Engineer: The target is a zinc-binding dehydrogenase from Burkholderiales. Its site combines a largely hydrophobic helical surface, nearby loops and a C-terminal strand.

Target sequence: MLVHAGAGGVGMAAIQLAHRAGATVIATASSSEKLERLRAFGLDHGINDVEQDFVAEVQQLTGTRGVDGVIDSVGGKTLADSVRVLGWRGRMVSVGIAGRGGSALNAFSPWARNNTLHGVLFATFLQAEYPRAYALVAECLARVASGELKVEIARVFPLAEAAQAHAFIEGRHAFGRVVMTA

Starting 94-residue minibinder: GRRRIRARADDVVEAALTVYYLMAQVGQSGEPIDLELDVRNPRGRIVTLDVTIRRDRRGRTVATFRNRDRRRSARMNDDDGSALDLAVVLLRLV

The two are predicted to dock like this:
Amino acid sequence: MLVHAGAGGVGMAAIQLAHRAGATVIATASSSEKLERLRAFGLDHGINDVEQDFVAEVQQLTGTRGVDGVIDSVGGKTLADSVRVLGWRGRMVSVGIAGRGGSALNAFSPWARNNTLHGVLFATFLQAEYPRAYALVAECLARVASGELKVEIARVFPLAEAAQAHAFIEGRHAFGRVVMTA
Amino acid sequence: GRRRIRARADDVVEAALTVYYLMAQVGQSGEPIDLELDVRNPRGRIVTLDVTIRRDRRGRTVATFRNRDRRRSARMNDDDGSALDLAVVLLRLV
């Protein structure tokens, strides 16, 4: 299993879930410090994608077999190059947030190994299938509460560090119920 | 234009999904949002969060959360901000 941007929120969750499923986990990150931290989350092989060519490194690790799956939240050239390391009937999931740039595949097609490419845009899934989106996040949150899944928390800090919030208070006069409208 | 929204969530999961959706809107439009979000915490109490959502200089969508009653705040961007990450942060804020 290859996970791009392994130190990101999607990446860290993917590493842990793949590890718990018994997969060999390969991940890319932009620094060796990030990769070292990921070992505690179940990383088997780290690739510093600033210093190394991840295609060559994955080929060296897997030989001609390639990987069974790729989780990509980076897109662009990374997405296109990841097709080159997918094994027979390997699957790739491209994860995006609305408003991030698109991904381009080069002329080299996934047809050669009968691969599956699947796009996930959670914002549209959330809008189209809200009960399922709710259930998935609630289940994952329960796994975090039990210790089964770890999340590296954004820093929580004293209110004084966000002093500019006072200008925000005046906006409270304008309110209405706005949920899931676009 | 600057959008000001007031919303209500029955738990931290709904709150996380609301913020996630609004971050996607800001990512698309570039138009910042000021959100006042009422959230029921696990003890059943309603907590009000002040949330600002905007693009930073690198083009990332950033959410800043403020809980005035508990004197806590947090900051997340869309590189770090899966819906699960949002739910965990909100759970600790409320």

Analyst: All structures and binding effects here are computed, not measured. The binder's first helix lies against target Phe122 and Tyr134, and its second against target Leu141 and Val151. Each round mutates the running best.

Engineer: What does E36Y+R68Q+A83V do?

Analyst: Predicted affinity is about the same, so the start stays. Binder Val83 reaches target Val137 as well as Phe122, while positions 36 and 68 make no lasting contact.

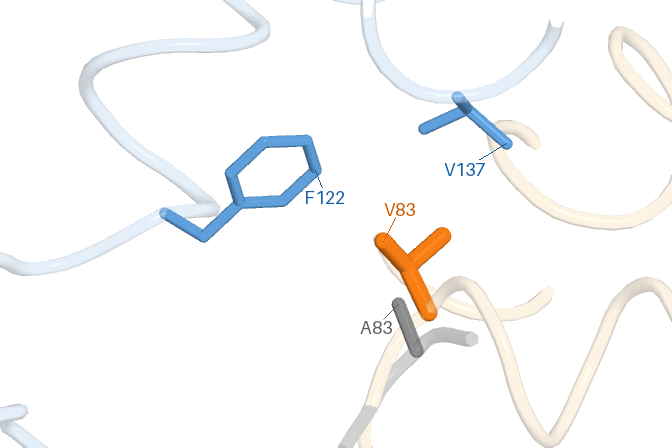
A83V beside target Phe122 and Val137, with the old side chain gray, the new one orange and target residues blue. The close-ups each come from a single predicted structure, whose polar contacts are dashed; some don't hold up in repeat predictions, and the text doesn't count them.

Engineer: And R72A+A83I?

Analyst: Predicted affinity is higher, making this the running best. Binder Ile83 spans target Phe122 and Val137, plausibly filling hydrophobic space better than alanine or valine. Position 72 remains peripheral, though its effect isn't isolated. Binder Asp85 also gains a salt bridge to target Arg177.

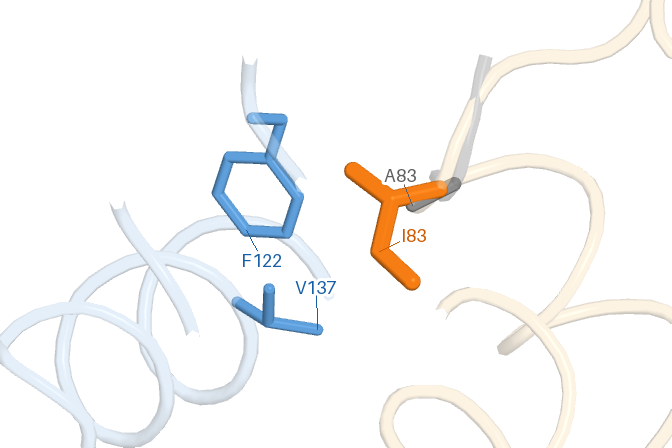
A83I beside target Phe122 and Val137.

Engineer: What about R75V+L84I?

Analyst: Predicted affinity hardly moves, and neither is kept. Binder Val75 trades a hydrogen bond to target His166 for wider packing and backbone pairing with Val178. Binder Ile84 keeps target Cys140 but loses Leu141, Val144 and Val151, so gains and losses may cancel.

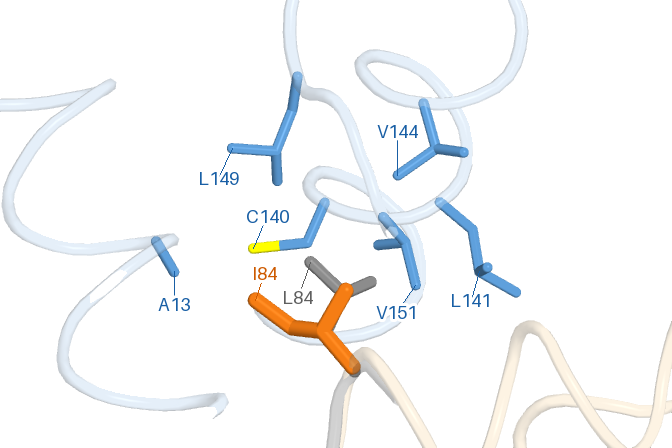
L84I among target Cys140, Leu141, Val144 and Val151.

Engineer: How does M76L+S82D+I83P fare?

Analyst: It has lower predicted affinity and is dropped. Binder Leu76 meets target Arg177, but binder Asp82 only grazes target Gly9, which loses its backbone bond to binder Asp80. Proline preserves position 83's contacts, yet its rigidity may distort the adjoining loop.

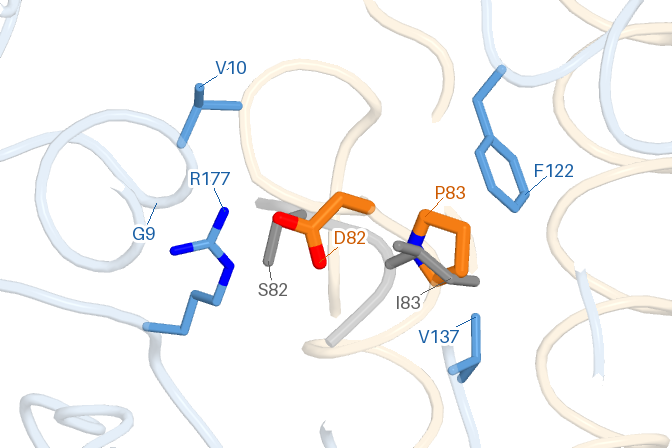
I83P+S82D near target Gly9, Phe122 and Val137.

Engineer: And Y20F+R75N+L91I?

Analyst: Predicted affinity is far lower, so the running best stands. Binder Asn75 gives up target His166 while gaining Ile169 and a backbone bond to Val178. Binder Phe20 retains its partners, and position 91 loses only a marginal contact. These changes don't clearly explain so large a drop.

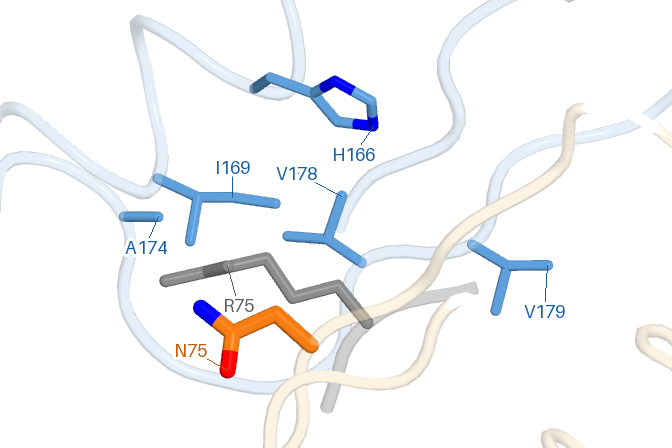
R75N near target His166, Ile169 and Val178.

Engineer: What comes of A74G+D78E+D85W?

Analyst: Lower predicted affinity, and none is kept. Binder Asp78 and Asp85 form salt bridges with target Arg100 and Arg177, and both replacements forfeit them. The tryptophan's broad packing and the glycine's backbone bond to target Met180 apparently cannot compensate.

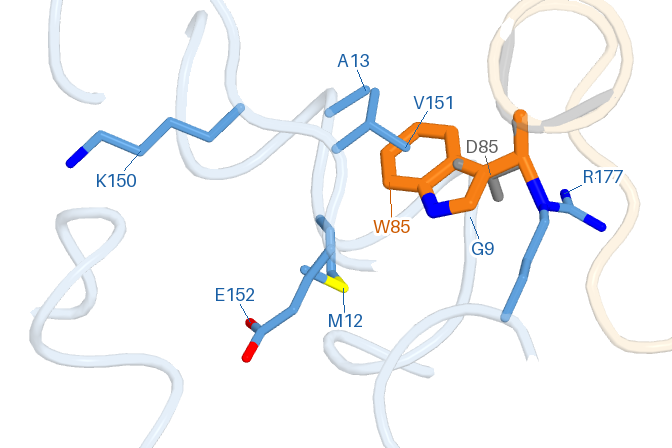
D85W among target Gly9, Met12, Val151 and Arg177.

Engineer: And D10R+Y21W+R75V?

Analyst: This becomes the running best, with higher predicted affinity. Binder Val75 rests on target His166 and Ile169, and binder Trp21 on target Gln127. Each surrenders a hydrogen bond, suggesting that packing suffices there. Binder Arg10 makes no steady contact, while Arg57 gains a salt bridge to target Glu170. No single mutation can take the credit.

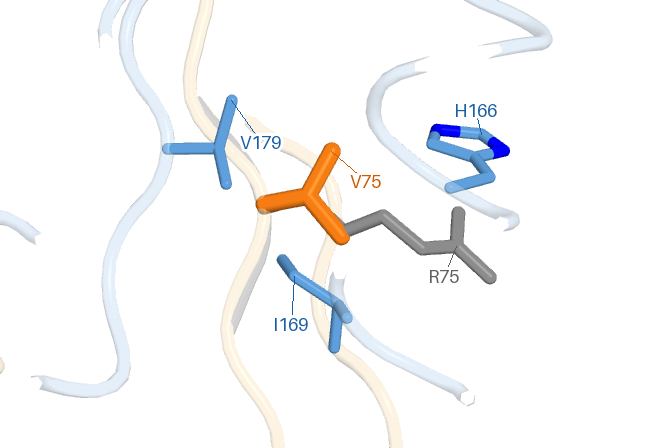
R75V beside target His166, Ile169 and Val179.

Engineer: What about D11L+L17Y?

Analyst: Predicted affinity is far lower, and the pair is discarded. The variant cannot be placed reliably, so its contacts are unknown. Leucine cannot reproduce binder Asp11's hydrogen bond to target Tyr134, and tyrosine may crowd binder Leu17's niche.

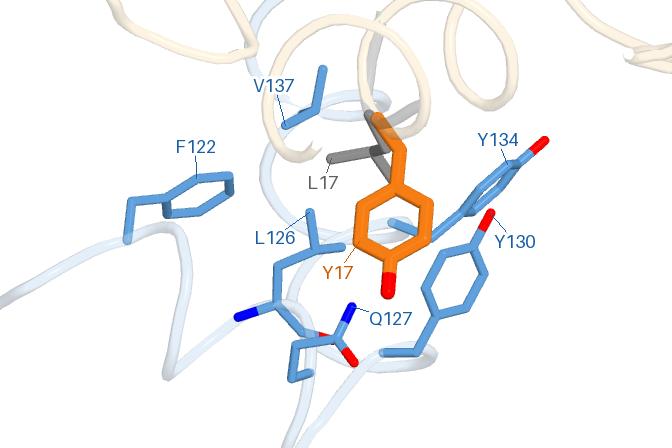
L17Y laid onto the earlier design's pose, among target Phe122, Leu126, Tyr130 and Tyr134.

Engineer: How about L17E+R57F+R60F?

Analyst: The set is dropped for lower predicted affinity. Binder Glu17 hydrogen-bonds to target Tyr130 and Tyr134 but loses Phe122, and burying its charge is probably costly. Neither phenylalanine replaces the arginines' polar links to target Glu170 and Ile169.

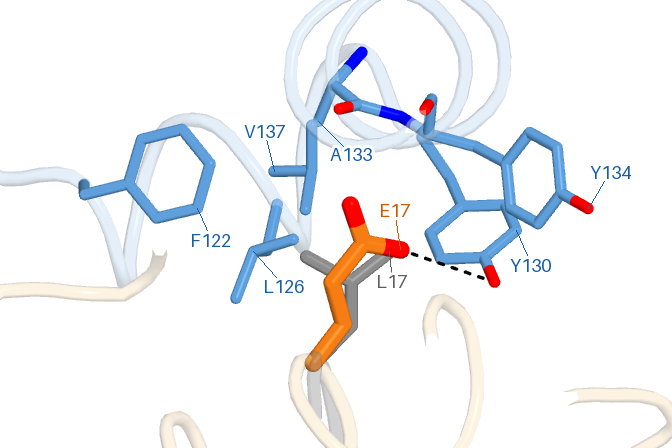
L17E among target Phe122, Tyr130 and Tyr134.

Engineer: And R4S+M76F+L84I?

Analyst: Predicted affinity stays roughly level, so nothing carries forward. Binder Ile84 again contacts less than leucine does, touching target Val137 and Cys140, which seems tolerable. Binder Ser4 and Phe76 have no stable target partners.

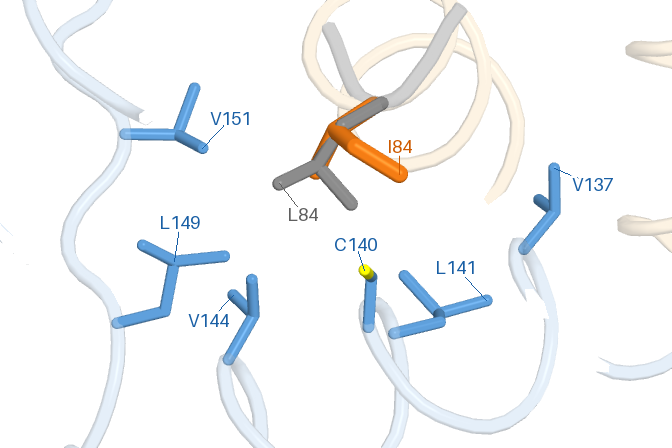
L84I near target Val137, Cys140 and Val144.

Engineer: What does L17V+R58E+L93H do?

Analyst: It gives far lower predicted affinity and is set aside. The shorter binder Val17 loses target Phe122 and Tyr134, possibly leaving a cavity. Binder Glu58 loses arginine's bond to target Glu170's backbone, and binder His93 merely brushes target Met180. Salt bridges to target Glu170 and Arg177 also disappear.

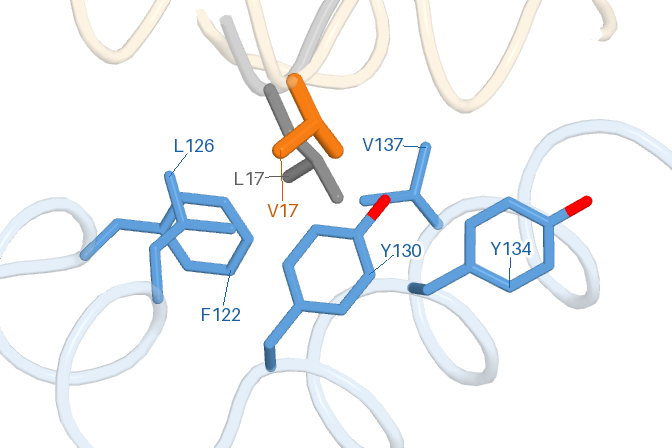
L17V among target Phe122, Leu126, Tyr130 and Tyr134.

Engineer: And L17V+S73A+I83K?

Analyst: Again predicted affinity is far lower, leaving the running best in place. Binder Val17 loses the same aromatic partners, while Lys83 loses target Val137 and brings charge to a nonpolar patch. Both plausibly hurt, whereas position 73 makes little contact either way.

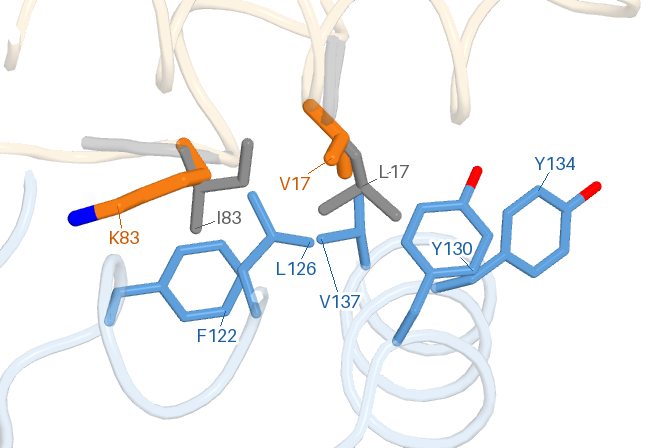
L17V+I83K near target Phe122, Tyr134 and Val137.

Engineer: What about V13A+A72D+V75I?

Analyst: There is little change in predicted affinity, and none is adopted. Binder Ala13 retains valine's partners, Asp72 stays peripheral, and Ile75 exchanges target His166 for Met180 while keeping Ile169. The packing seems broadly equivalent.

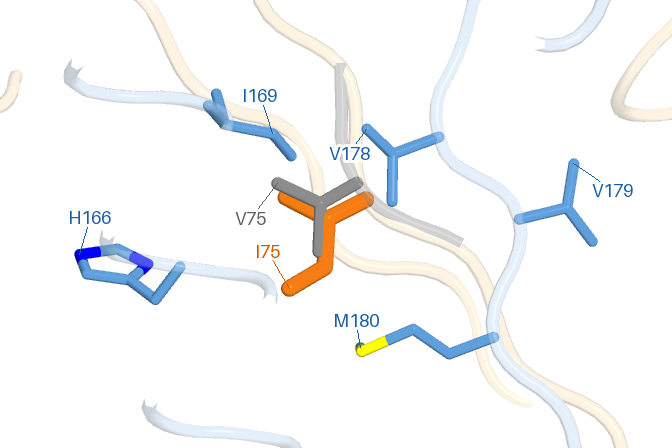
V75I near target His166, Ile169 and Met180.

Engineer: How does R57Y+R58K+R92Q fare?

Analyst: Predicted affinity is similar, so the running best holds. Binder positions 57 and 58 release target Glu170 and Arg172, and binder Gln92 scarcely reaches target Ile153. These arginine contacts appear dispensable.

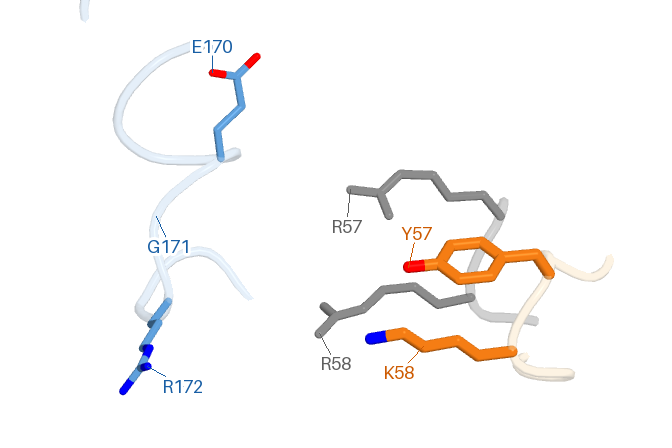
R58K+R57Y near target Glu170 and Arg172.

Engineer: And R10D+S82D+I83A?

Analyst: Predicted affinity comes out lower, and the set is dropped. Binder Asp82 trades packing on target Gly9 for a salt bridge to Arg177, and position 10 stays out of contact. Binder Ala83 loses target Val137, consistent with isoleucine's bulk being useful.

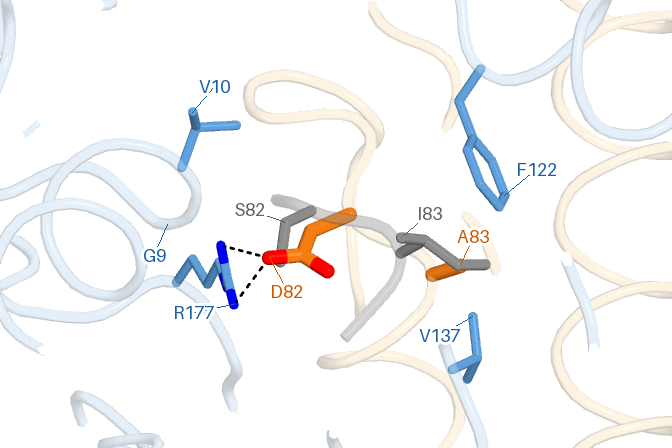
S82D+I83A near target Gly9, Phe122, Val137 and Arg177.

Engineer: What comes of D56I+F65M+M76F?

Analyst: Higher predicted affinity, and a new running best. Removing binder Asp56 may relieve repulsion from target Glu170, which now pairs with binder Arg54 instead of Arg57. Binder Met65 has no steady target contact and Phe76 only skims target Arg177 and Val178, so their contributions are unclear.

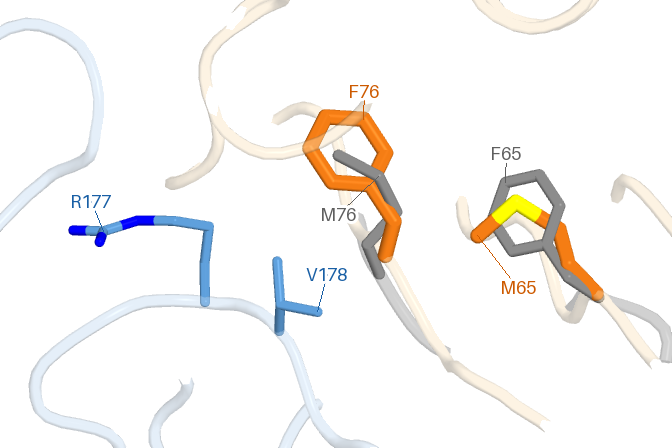
M76F+F65M with target Arg177 and Val178.

Engineer: And R10W+S82N+V88T?

Analyst: Predicted affinity is lower, so these are left out. Binder Trp10 loses the contact arginine now makes with target Tyr134. Binder Asn82 hydrogen-bonds to target Gly9 but loses Val10. Binder Thr88 loses target Val144, and its hydroxyl may suit that nonpolar surface poorly.

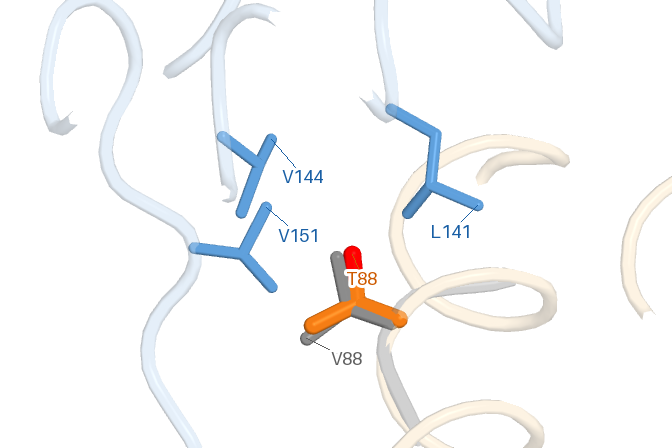
V88T near target Leu141, Val144 and Val151.

Engineer: Which design is best overall?

Analyst: The one combining R72A+A83I, D10R+Y21W+R75V and D56I+F65M+M76F, whose predicted affinity is far higher than the start's.

Final sequence: GRRRIRARARDVVEAALTVYWLMAQVGQSGEPIDLELDVRNPRGRIVTLDVTIRRIRRGRTVATMRNRDRRASAVFNDDDGSILDLAVVLLRLV

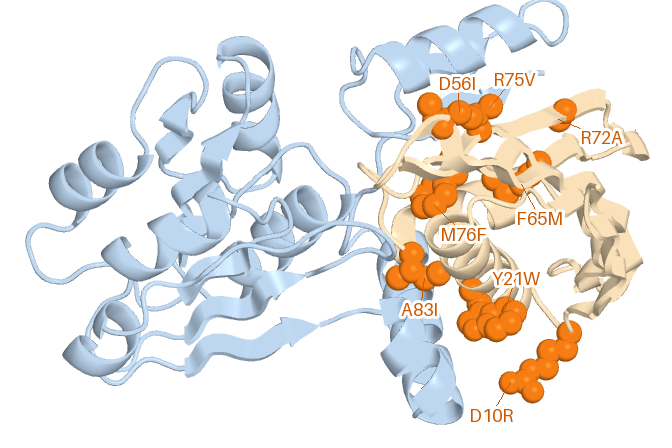
The final complex, with the target pale blue, the binder pale orange and side chains that differ from the start as orange spheres.

Engineer: What does this target want from a binder?

Analyst: The mutations come in groups, so individual preferences are inferences. The predictions favor well-fitted hydrophobic side chains: binder Leu17 among target Phe122, Leu126, Tyr130 and Tyr134, and binder Ile83 across target Phe122 and Val137. Binder Leu84 and Val88 cover target Val144 and Val151, while valine or isoleucine at binder position 75 suits target Ile169.

Around that core, they favor binder Asp11 hydrogen-bonding to target Tyr134, aspartates pairing with target Arg100 and Arg177, and no acid facing target Glu170. They disfavor shrinking, enlarging or charging binder Leu17, putting alanine, proline or lysine at 83, and replacing binder Ser82 with aspartate or asparagine.